A binder for this ANTAR domain-containing protein from Nocardia faces a mixed chemical problem. The site is largely helical, with leucines and tyrosines lying among histidines and charged residues, so a partner must cover nonpolar surface while accommodating the polar groups around it. No experiment stands behind the structures or outcomes described here; all are predictions.

Target sequence: MATPEPLNHKTFVQADGMLAEFMCQVRLLDLTVERARELLYIHRHHHPDECTVHLEAAYLLLIEDGD

Starting nanobody: QVQLQESGGGLVAAGGSLRLSCAASGNIFNILEEGWYRQAPGKERELVASIIAGILTDYADSVKGRFTISRDNAKNTVYLAMASLKPEDTAVYYCAAIQVERDRYTGRVQIPGYYWGQGTQVTVSS

Backbone model:
């Protein structure tokens, strides 16, 4: 069995697409605050160390709301 | 460095209430998530409650409806309001924080470190 390739944090998907809801180890294109709220909720039980979608969504909310 | 200091633990009768506090100091910029964890003797540390980006709360199933996490941004303090306490809630409670940064070369959000308080004992007598 070949060693699985490590998840590539350079893989991008559209934030408003379905892949952002099901995948954890992808980066997000065109992420908005509203979509970040949805994605953070969907991925809320995932640890930010293990879920890039959680991390990026939470970060956007932090910087947009933490004025 | 971020320093976390818990307070508010103690001995309480079953059915009682406590409020834990976690004051953050030091370099407190970009704190993404704050949470309360607990560890009973002989058990693994488990997440009790978290607050994400200051707005989204999440709870372990065992404490839902009884515990409430909240944040006072002016004091940089996170609270855990515990009600309807049970002997099973007996543990050392730890405050934790996740600090983040964006790497300017890759654009990736990273977690340079986690910070923990020293813990505060909560003992619930039956």
């Amino acid at each position: 069995m070949a060693t699985p390739e490590p998840l590539n944090h350079k893989t991008f998907v559209q934030a408003d697409g379905m892949l952002a809801e099901f995948m954890c180890q992808v980066r997000l294109l065109d992420l908005t605050v509203e979509r970040a709220r949805e994605l953070l909720y969907i991925h809320r039980h995932h640890h930010p160390d293990e879920c890039t979608v959680h991390l990026e969504a939470a970060y956007l909310l932090l910087i947009e709301d933490g004025d | 460095q971020v320093q976390l200091q818990e307070s508010g633990g103690g001995l309480v009768a079953a059915g009682g209430s406590l409020r834990l506090s976690c004051a953050a100091s030091g370099n407190i910029f970009n704190i993404l998530e704050e949470g309360w964890y607990r560890q009973a003797p002989g058990k693994e540390r488990e997440l009790v409650a978290s607050i994400i980006a200051g707005i989204l709360t999440d709870y372990a199933d065992s404490v839902k409806g009884r515990f409430t996490i909240s944040r006072d941004n002016a004091k940089n303090t996170v609270y855990l309001a515990m009600a309807s306490l049970k002997p099973e809630d007996t543990a050392v409670y730890y405050c934790a924080a996740i600090q983040v940064e964006r790497d300017r070369y890759t654009g990736r959000v990273q977690i340079p470190g986690y910070y923990w308080g020293q813990g505060t004992q909560v003992t619930v007598s039956s």

Residues are numbered sequentially along each chain, not by an antibody scheme, and every mutation is in the nanobody. Its three binding loops share the work at the outset: CDR1 meets target Pro48, His54 and the helix around Tyr59, CDR2 covers Leu40, Tyr41 and Leu61, and CDR3 reaches from Asp49 to Arg27.

## Round 1: E33D/L56Y/V100S

In the presence of E33D/L56Y/V100S, predicted binding appears greatly diminished. In the starting design, Glu33 hydrogen-bonds to target His54, Leu56 rests against target Leu40 and Tyr41, and Val100 meets target Tyr59. A shorter acid, a bulkier ring and a small polar group could each disturb these contacts, but the variant cannot be placed reliably enough to tell.

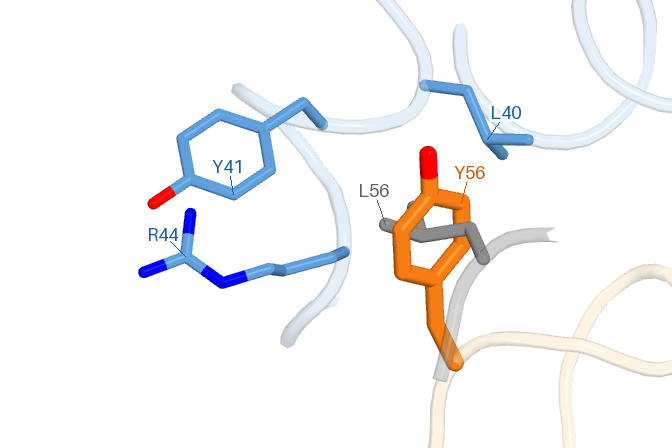
L56Y near target Leu40, Tyr41 and Arg44, with the old side chain gray, the new one orange and target residues blue. Each close-up shows one of several predicted models, with close polar atoms joined by dashes; the text goes by what most predictions agree on, which may be fewer bonds.

## Round 2: I111Y

When I111Y is applied, binding should persist essentially unchanged. Ile111 lies against target Pro48, Asp49 and Leu55, whereas tyrosine finds no lasting partner. Hydrogen bonds from Arg108 to target His9 and Tyr114 to target Asp49 also disappear. The contacts do not explain why these losses cost so little. The starting design is kept.

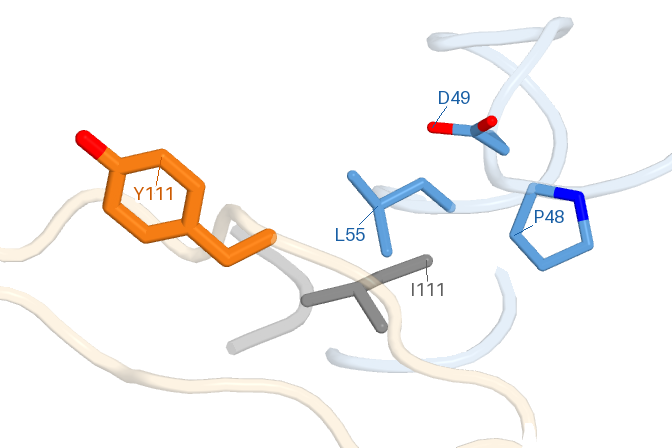
I111Y with target Pro48, Asp49 and Leu55.

## Round 3: L56Y/D58H

L56Y/D58H is predicted to reduce binding relative to the best design so far. It enlarges the side chain facing target Leu40 and Tyr41 and removes the carboxylate that hydrogen-bonds to target His45. With the resulting pose uncertain, either change could be responsible.

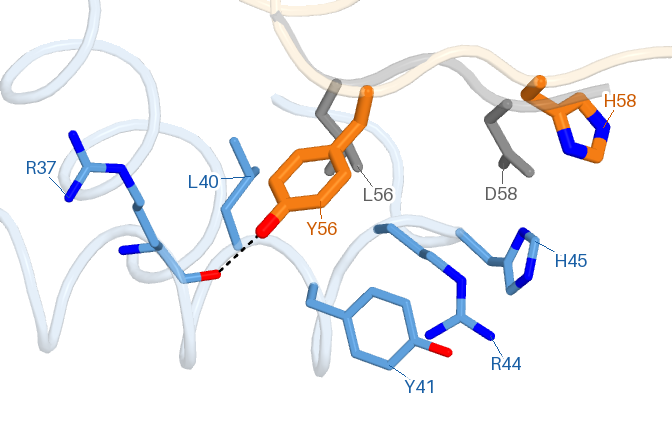
L56Y/D58H with target Leu40, Tyr41, Arg44 and His45.

## Round 4: L32V/E33R/T106R

The affinity of L32V/E33R/T106R is estimated to be lower than that of the best design so far. Leu32 spans target Ala58, Tyr59 and Leu62, which valine may be too short to do. The arginines add positive charge where Glu33 meets target His54 and Thr106 grazes target Arg27. Repulsion is plausible, though no dependable pose confirms it.

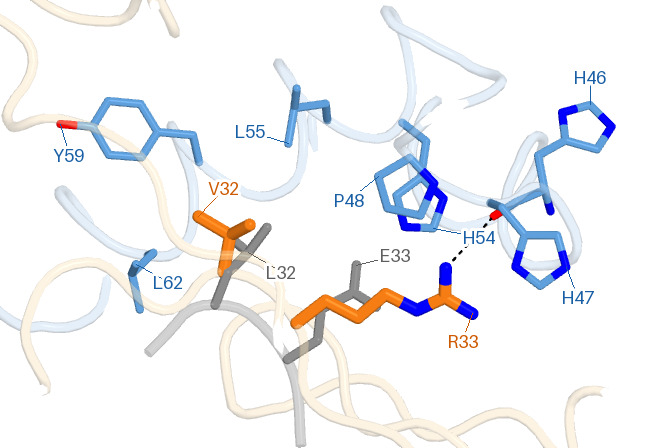
L32V/E33R with target Pro48, His54, Tyr59 and Leu62.

## Round 5: R108N

The predicted grip of R108N neither tightens nor loosens. Arg108 hydrogen-bonds to target His9 and lies against Arg27; asparagine instead touches target Asn8 and hydrogen-bonds to Arg27. One polar contact appears to compensate for another, and the starting design stays.

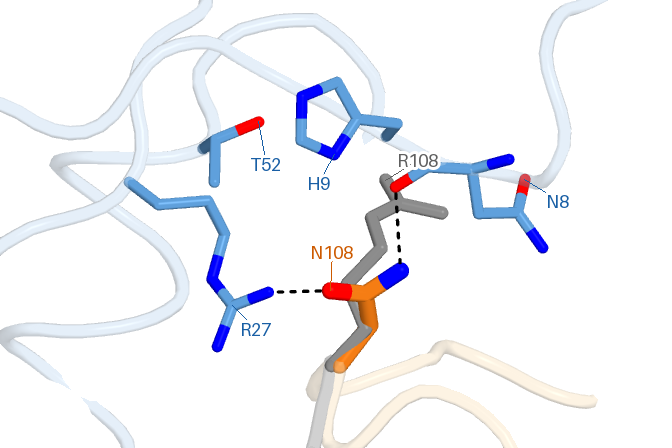
R108N with target Asn8, His9 and Arg27.

## Round 6: E33T/Y114D

With E33T/Y114D, modelled binding appears unaffected. Thr33 only brushes target Pro48 and loses the His54 hydrogen bond, while Asp114 gives up the tyrosine's contacts with target His47 and Asp49. New packing may offset this, as Leu32 reaches target Pro48, Ile52 reaches His54 and Ala53 reaches Ala58. Neither mutation is kept.

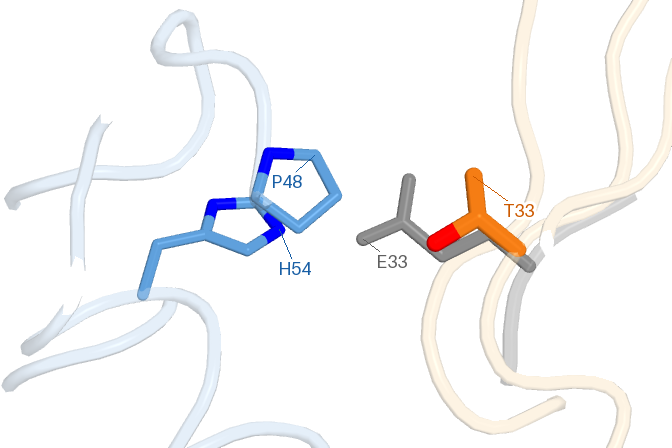
E33T with target Pro48 and His54.

## Round 7: L32F/R102Y/G107W

When L32F/R102Y/G107W is applied, the computed interaction weakens sharply. Replacing Arg102 removes a like charge near target Arg27, which might seem helpful. However, rings also replace Leu32, against the target helix, and Gly107, whose backbone hydrogen-bonds to Arg27. Crowding is possible, but the variant's position is unresolved.

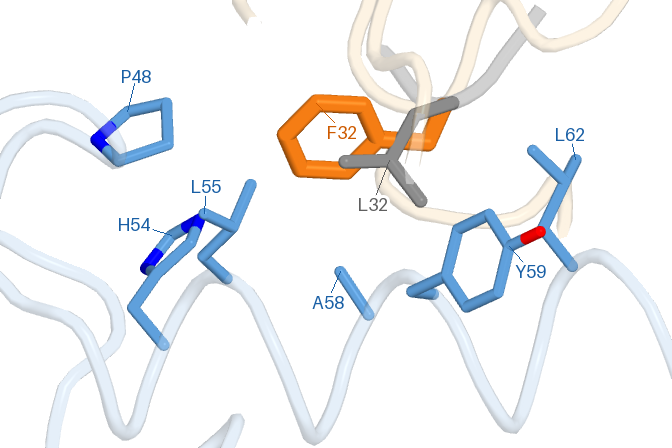
L32F with target Ala58, Tyr59 and Leu62.

## Round 8: L32F/G107E/R108E

L32F/G107E/R108E greatly reduces predicted binding. Two glutamates might be expected to attract target Arg27, yet they replace the flexible glycine bonded to it and the arginine bonded to target His9. No trustworthy pose emerges. Because this round and the previous one both alter Leu32 and Gly107, the two positions' effects cannot be separated.

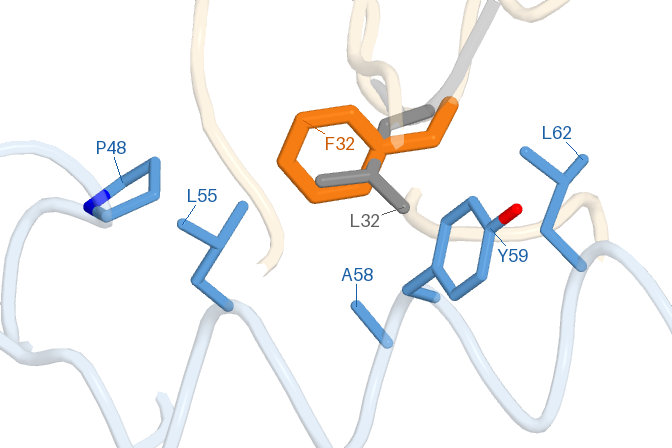
L32F with target Pro48, Leu55, Ala58, Tyr59 and Leu62.

## Round 9: I31F/L56W/G107W

The affinity of I31F/L56W/G107W is estimated to be far below that of the best design so far. Ile31 only skims target Leu62, but Leu56 and Gly107 have established contacts with target Leu40, Tyr41 and Arg27. The new rings may demand more room than the site offers, although the model cannot settle where they lie.

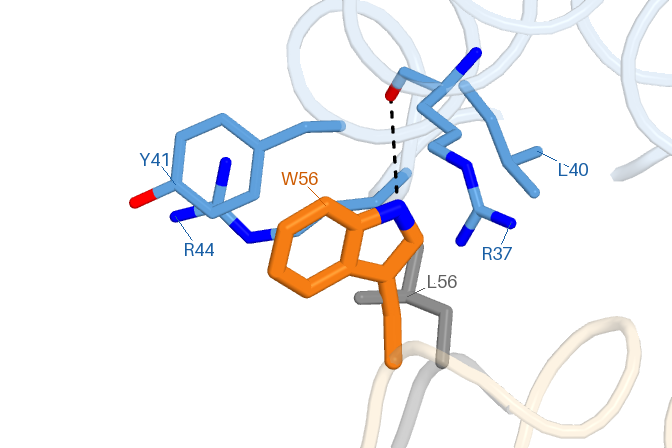
L56W with target Arg37, Leu40, Tyr41 and Arg44.

## Round 10: I52D/L56A/R102L

The predicted grip of I52D/L56A/R102L loosens greatly. Ile52 and Leu56 both cover target Leu40, so making one charged and truncating the other probably removes hydrophobic burial. Any relief from taking Arg102 away from target Arg27 is insufficient. The new contacts remain uncertain.

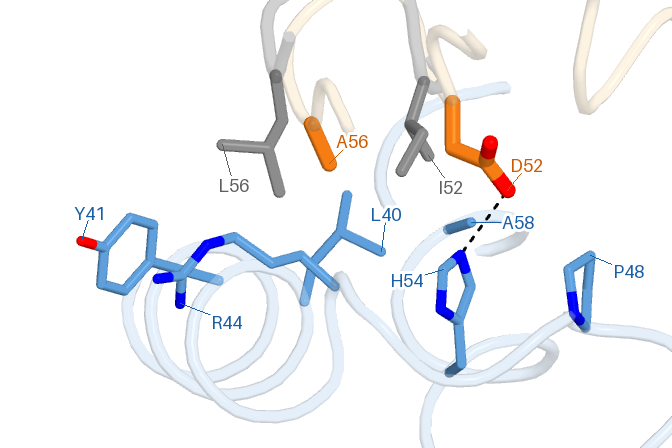
I52D/L56A with target Leu40, Tyr41 and Arg44.

## Round 11: I98S/R108G/Y114F

In the presence of I98S/R108G/Y114F, computed binding is much diminished. The mutations shrink the side chain against target Pro48, delete the one reaching target His9, and remove the hydroxyl able to bond to target Asp49. Without a credible pose, a cumulative loss along CDR3 is only an inference.

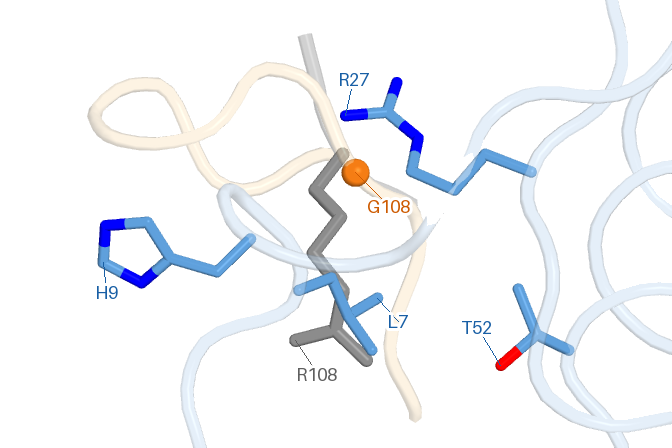
R108G with target Leu7, His9 and Arg27.

## Round 12: L56T/D58S

When L56T/D58S is applied, binding should weaken. Threonine offers target Leu40 and Tyr41 less nonpolar surface than leucine, and serine may not reach target His45 as aspartate does. This pose is also doubtful, but both smaller and larger replacements of this pair have now fared worse.

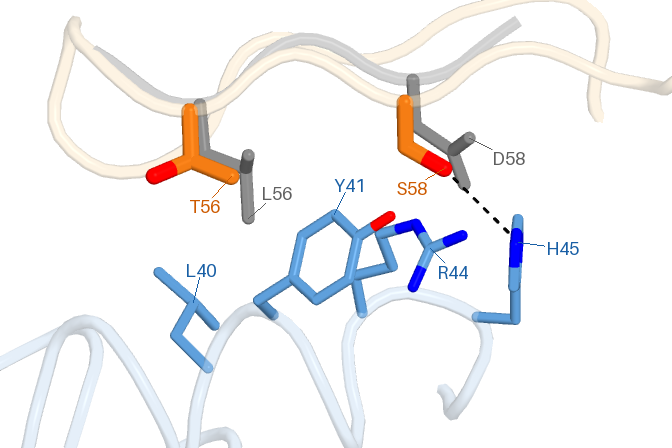
L56T/D58S with target Leu40, Tyr41, Arg44 and His45.

## Round 13: E33K/V109K

E33K/V109K is expected to reduce binding severely. Lysines replace the glutamate bonded to target His54 and the valine nestled against target Leu55 and Tyr59. Burying charge against nonpolar groups is generally costly, though the variant has no well-defined placement to show this.

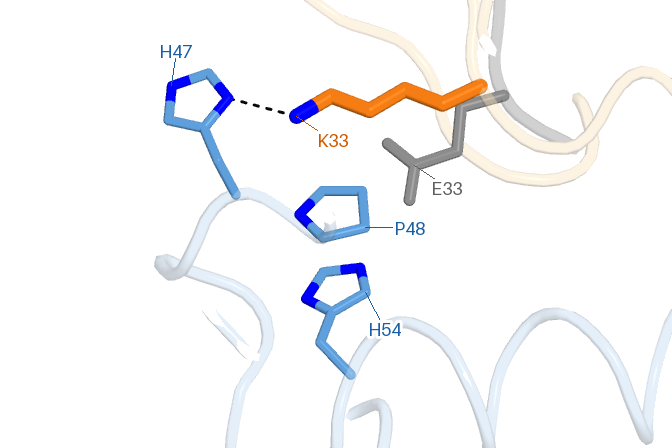
E33K with target His47, Pro48 and His54.

## Round 14: N30F/E33L/Y114K

The affinity of N30F/E33L/Y114K is estimated to be lower than that of the best design so far. Phe30 turns a glancing contact with target Leu62 into packing on Leu62 and Ile63, and Lys114 forms a salt bridge with target Asp49. However, Leu33 keeps only target Pro48, losing His54, and contacts with target Tyr41, Leu61 and His9 lapse elsewhere. Attractive new contacts need not add up to a gain.

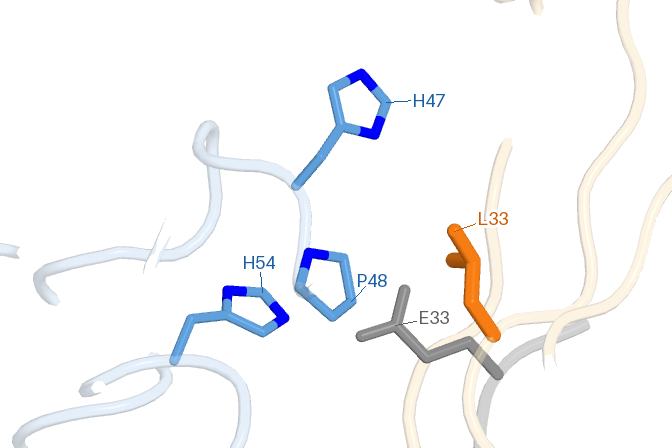
E33L with target His47, Pro48 and His54.

## Round 15: V100L/R108E

The modelled grip of V100L/R108E loosens. Leucine adds bulk where Val100 meets target Tyr59, and glutamate reverses the charge beside target His9 and Arg27. The pose is unclear, and neither change is isolated, so the starting design still leads without a clear cause for this loss.

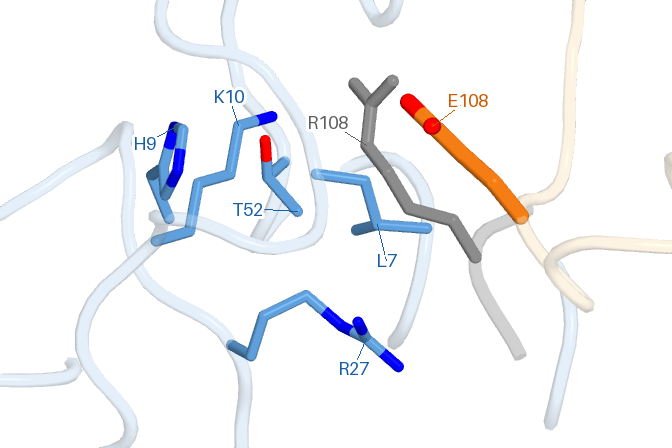
R108E with target His9, Lys10 and Arg27.

## Round 16: P112K

In the presence of P112K, predicted binding appears enhanced. Neither proline nor lysine touches the target consistently, and Ile98 and Tyr114 actually lose packing against target Pro48 and Asp49, respectively. The contacts do not explain the gain; releasing proline's backbone constraint on CDR3 is one possibility. P112K is carried forward.

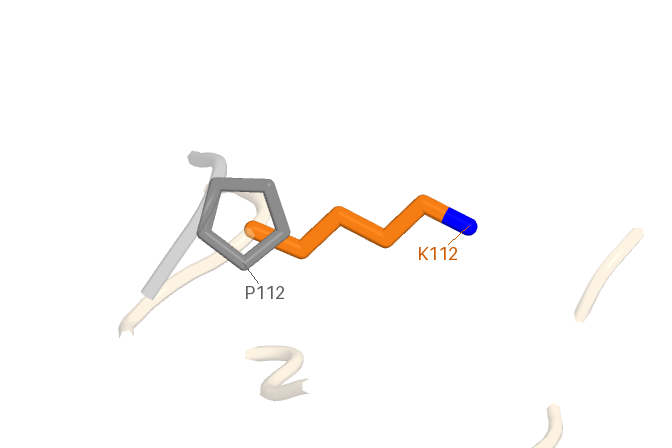
P112K, with no target residue close enough to be drawn.

## Round 17: L32M/V109P

When L32M/V109P is added to the P112K design, binding should strengthen. Met32 retains leucine's contacts with target Ala58, Tyr59 and Leu62 and adds Pro48 and Leu55. Its flexible, unbranched chain may follow this surface better than valine or phenylalanine. Pro109 keeps valine's contacts with target Leu55 and Tyr59 and adds Glu56. Elsewhere, Ile98 regains target Pro48 and Asn30 settles against Leu62. The mutations share the credit, and both are carried forward.

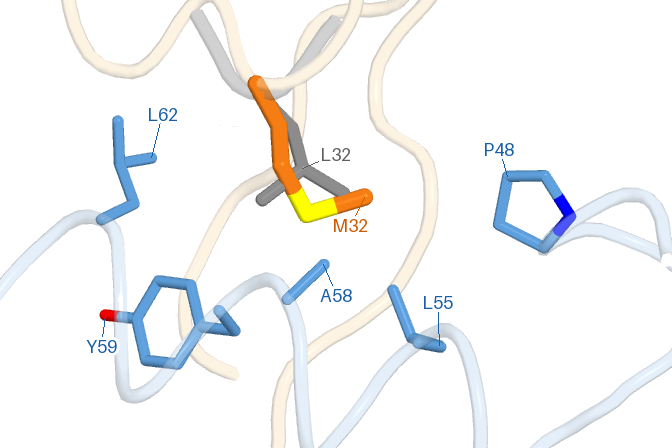
L32M with target Pro48, Leu55, Ala58, Tyr59 and Leu62.

## Round 18: E33N/L56I/R108S

E33N/L56I/R108S improves predicted binding relative to the best design so far. Asn33 preserves the Pro48 contact and His54 hydrogen bond on the target without a charge. Ile56 keeps target Leu40 and exchanges Tyr41 for Arg44, which Ile52 and Asp58 now also reach. Arg108, by this stage touching target Phe12, Arg27 and Leu28 and forming a salt bridge with Glu56, becomes a serine that scarcely meets the target. Closer CDR2 packing may outweigh that loss, but no mutation is isolated. All three are kept.

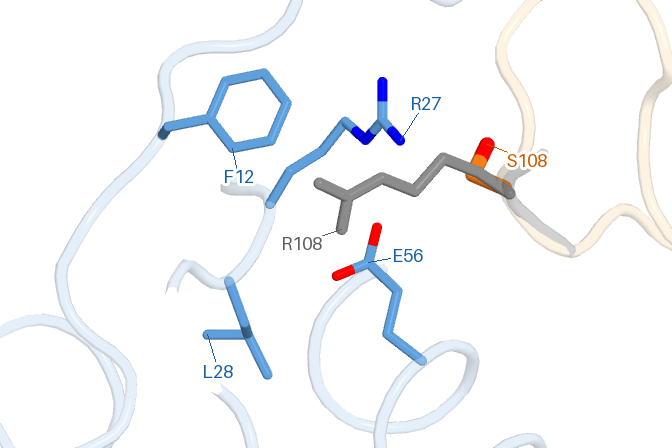
R108S with target Phe12, Arg27, Leu28 and Glu56.

## Round 19: I98R/T106S

The affinity of I98R/T106S is estimated to be far lower than that of the best design so far. Arg98 gains a salt bridge with target Asp49 and keeps Pro48, but gives up isoleucine's contact with His47. Ser106 only grazes target Leu7, against which threonine rested. Met32 also loses target Leu55 and Tyr59, suggesting that the salt bridge cannot repay disrupted packing. Both mutations are discarded.

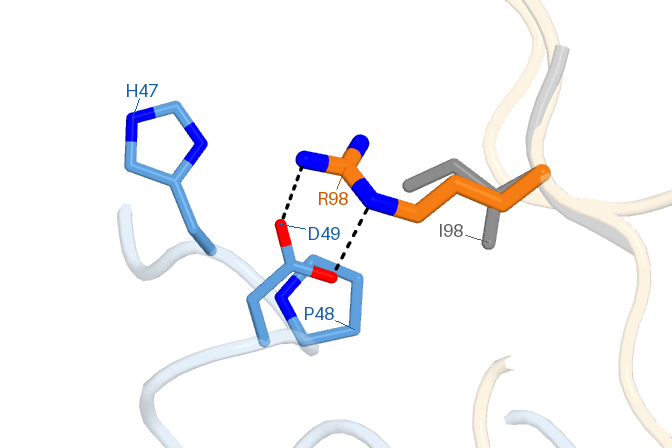
I98R with target His47, Pro48 and Asp49.

## What the target favors

The best design is that of round 18, carrying L32M/E33N/L56I/R108S/V109P/P112K. It is predicted to bind far better than the start, with moderate confidence in the modelled interface.

Final nanobody: QVQLQESGGGLVAAGGSLRLSCAASGNIFNIMNEGWYRQAPGKERELVASIIAGIITDYADSVKGRFTISRDNAKNTVYLAMASLKPEDTAVYYCAAIQVERDRYTGSPQIKGYYWGQGTQVTVSS

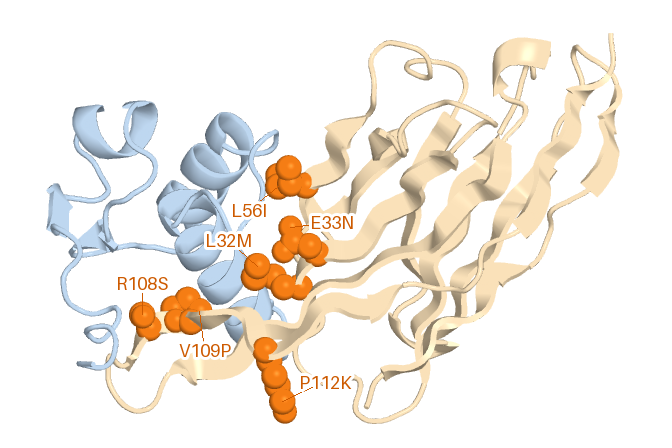
The final complex, with the target pale blue, the nanobody pale orange and side chains that differ from the start as orange spheres.

The predictions favor moderately sized nonpolar side chains over the target's Pro48 and its helix from Leu55 to Leu62, supplied by nanobody Met32, Ala53, Ile98, Val100 and Pro109. Around target Leu40 and Arg44, they favor branched aliphatic residues at nanobody positions 52 and 56. Polar partners complete the interface: Asn33 for target His54, Asp58 for Arg44 and His45, and Tyr114 for Asp49. Position 108 tolerates a small polar residue, and lysine is preferred to proline at 112 despite making no steady contact.

The predictions disfavor aromatic rings at 32 and 56, replacement of Gly107, positive charge at 33 or 109, and salt bridges gained at the expense of packing. These cautions all come from combined mutations, so they mark risks without proving any single change harmful.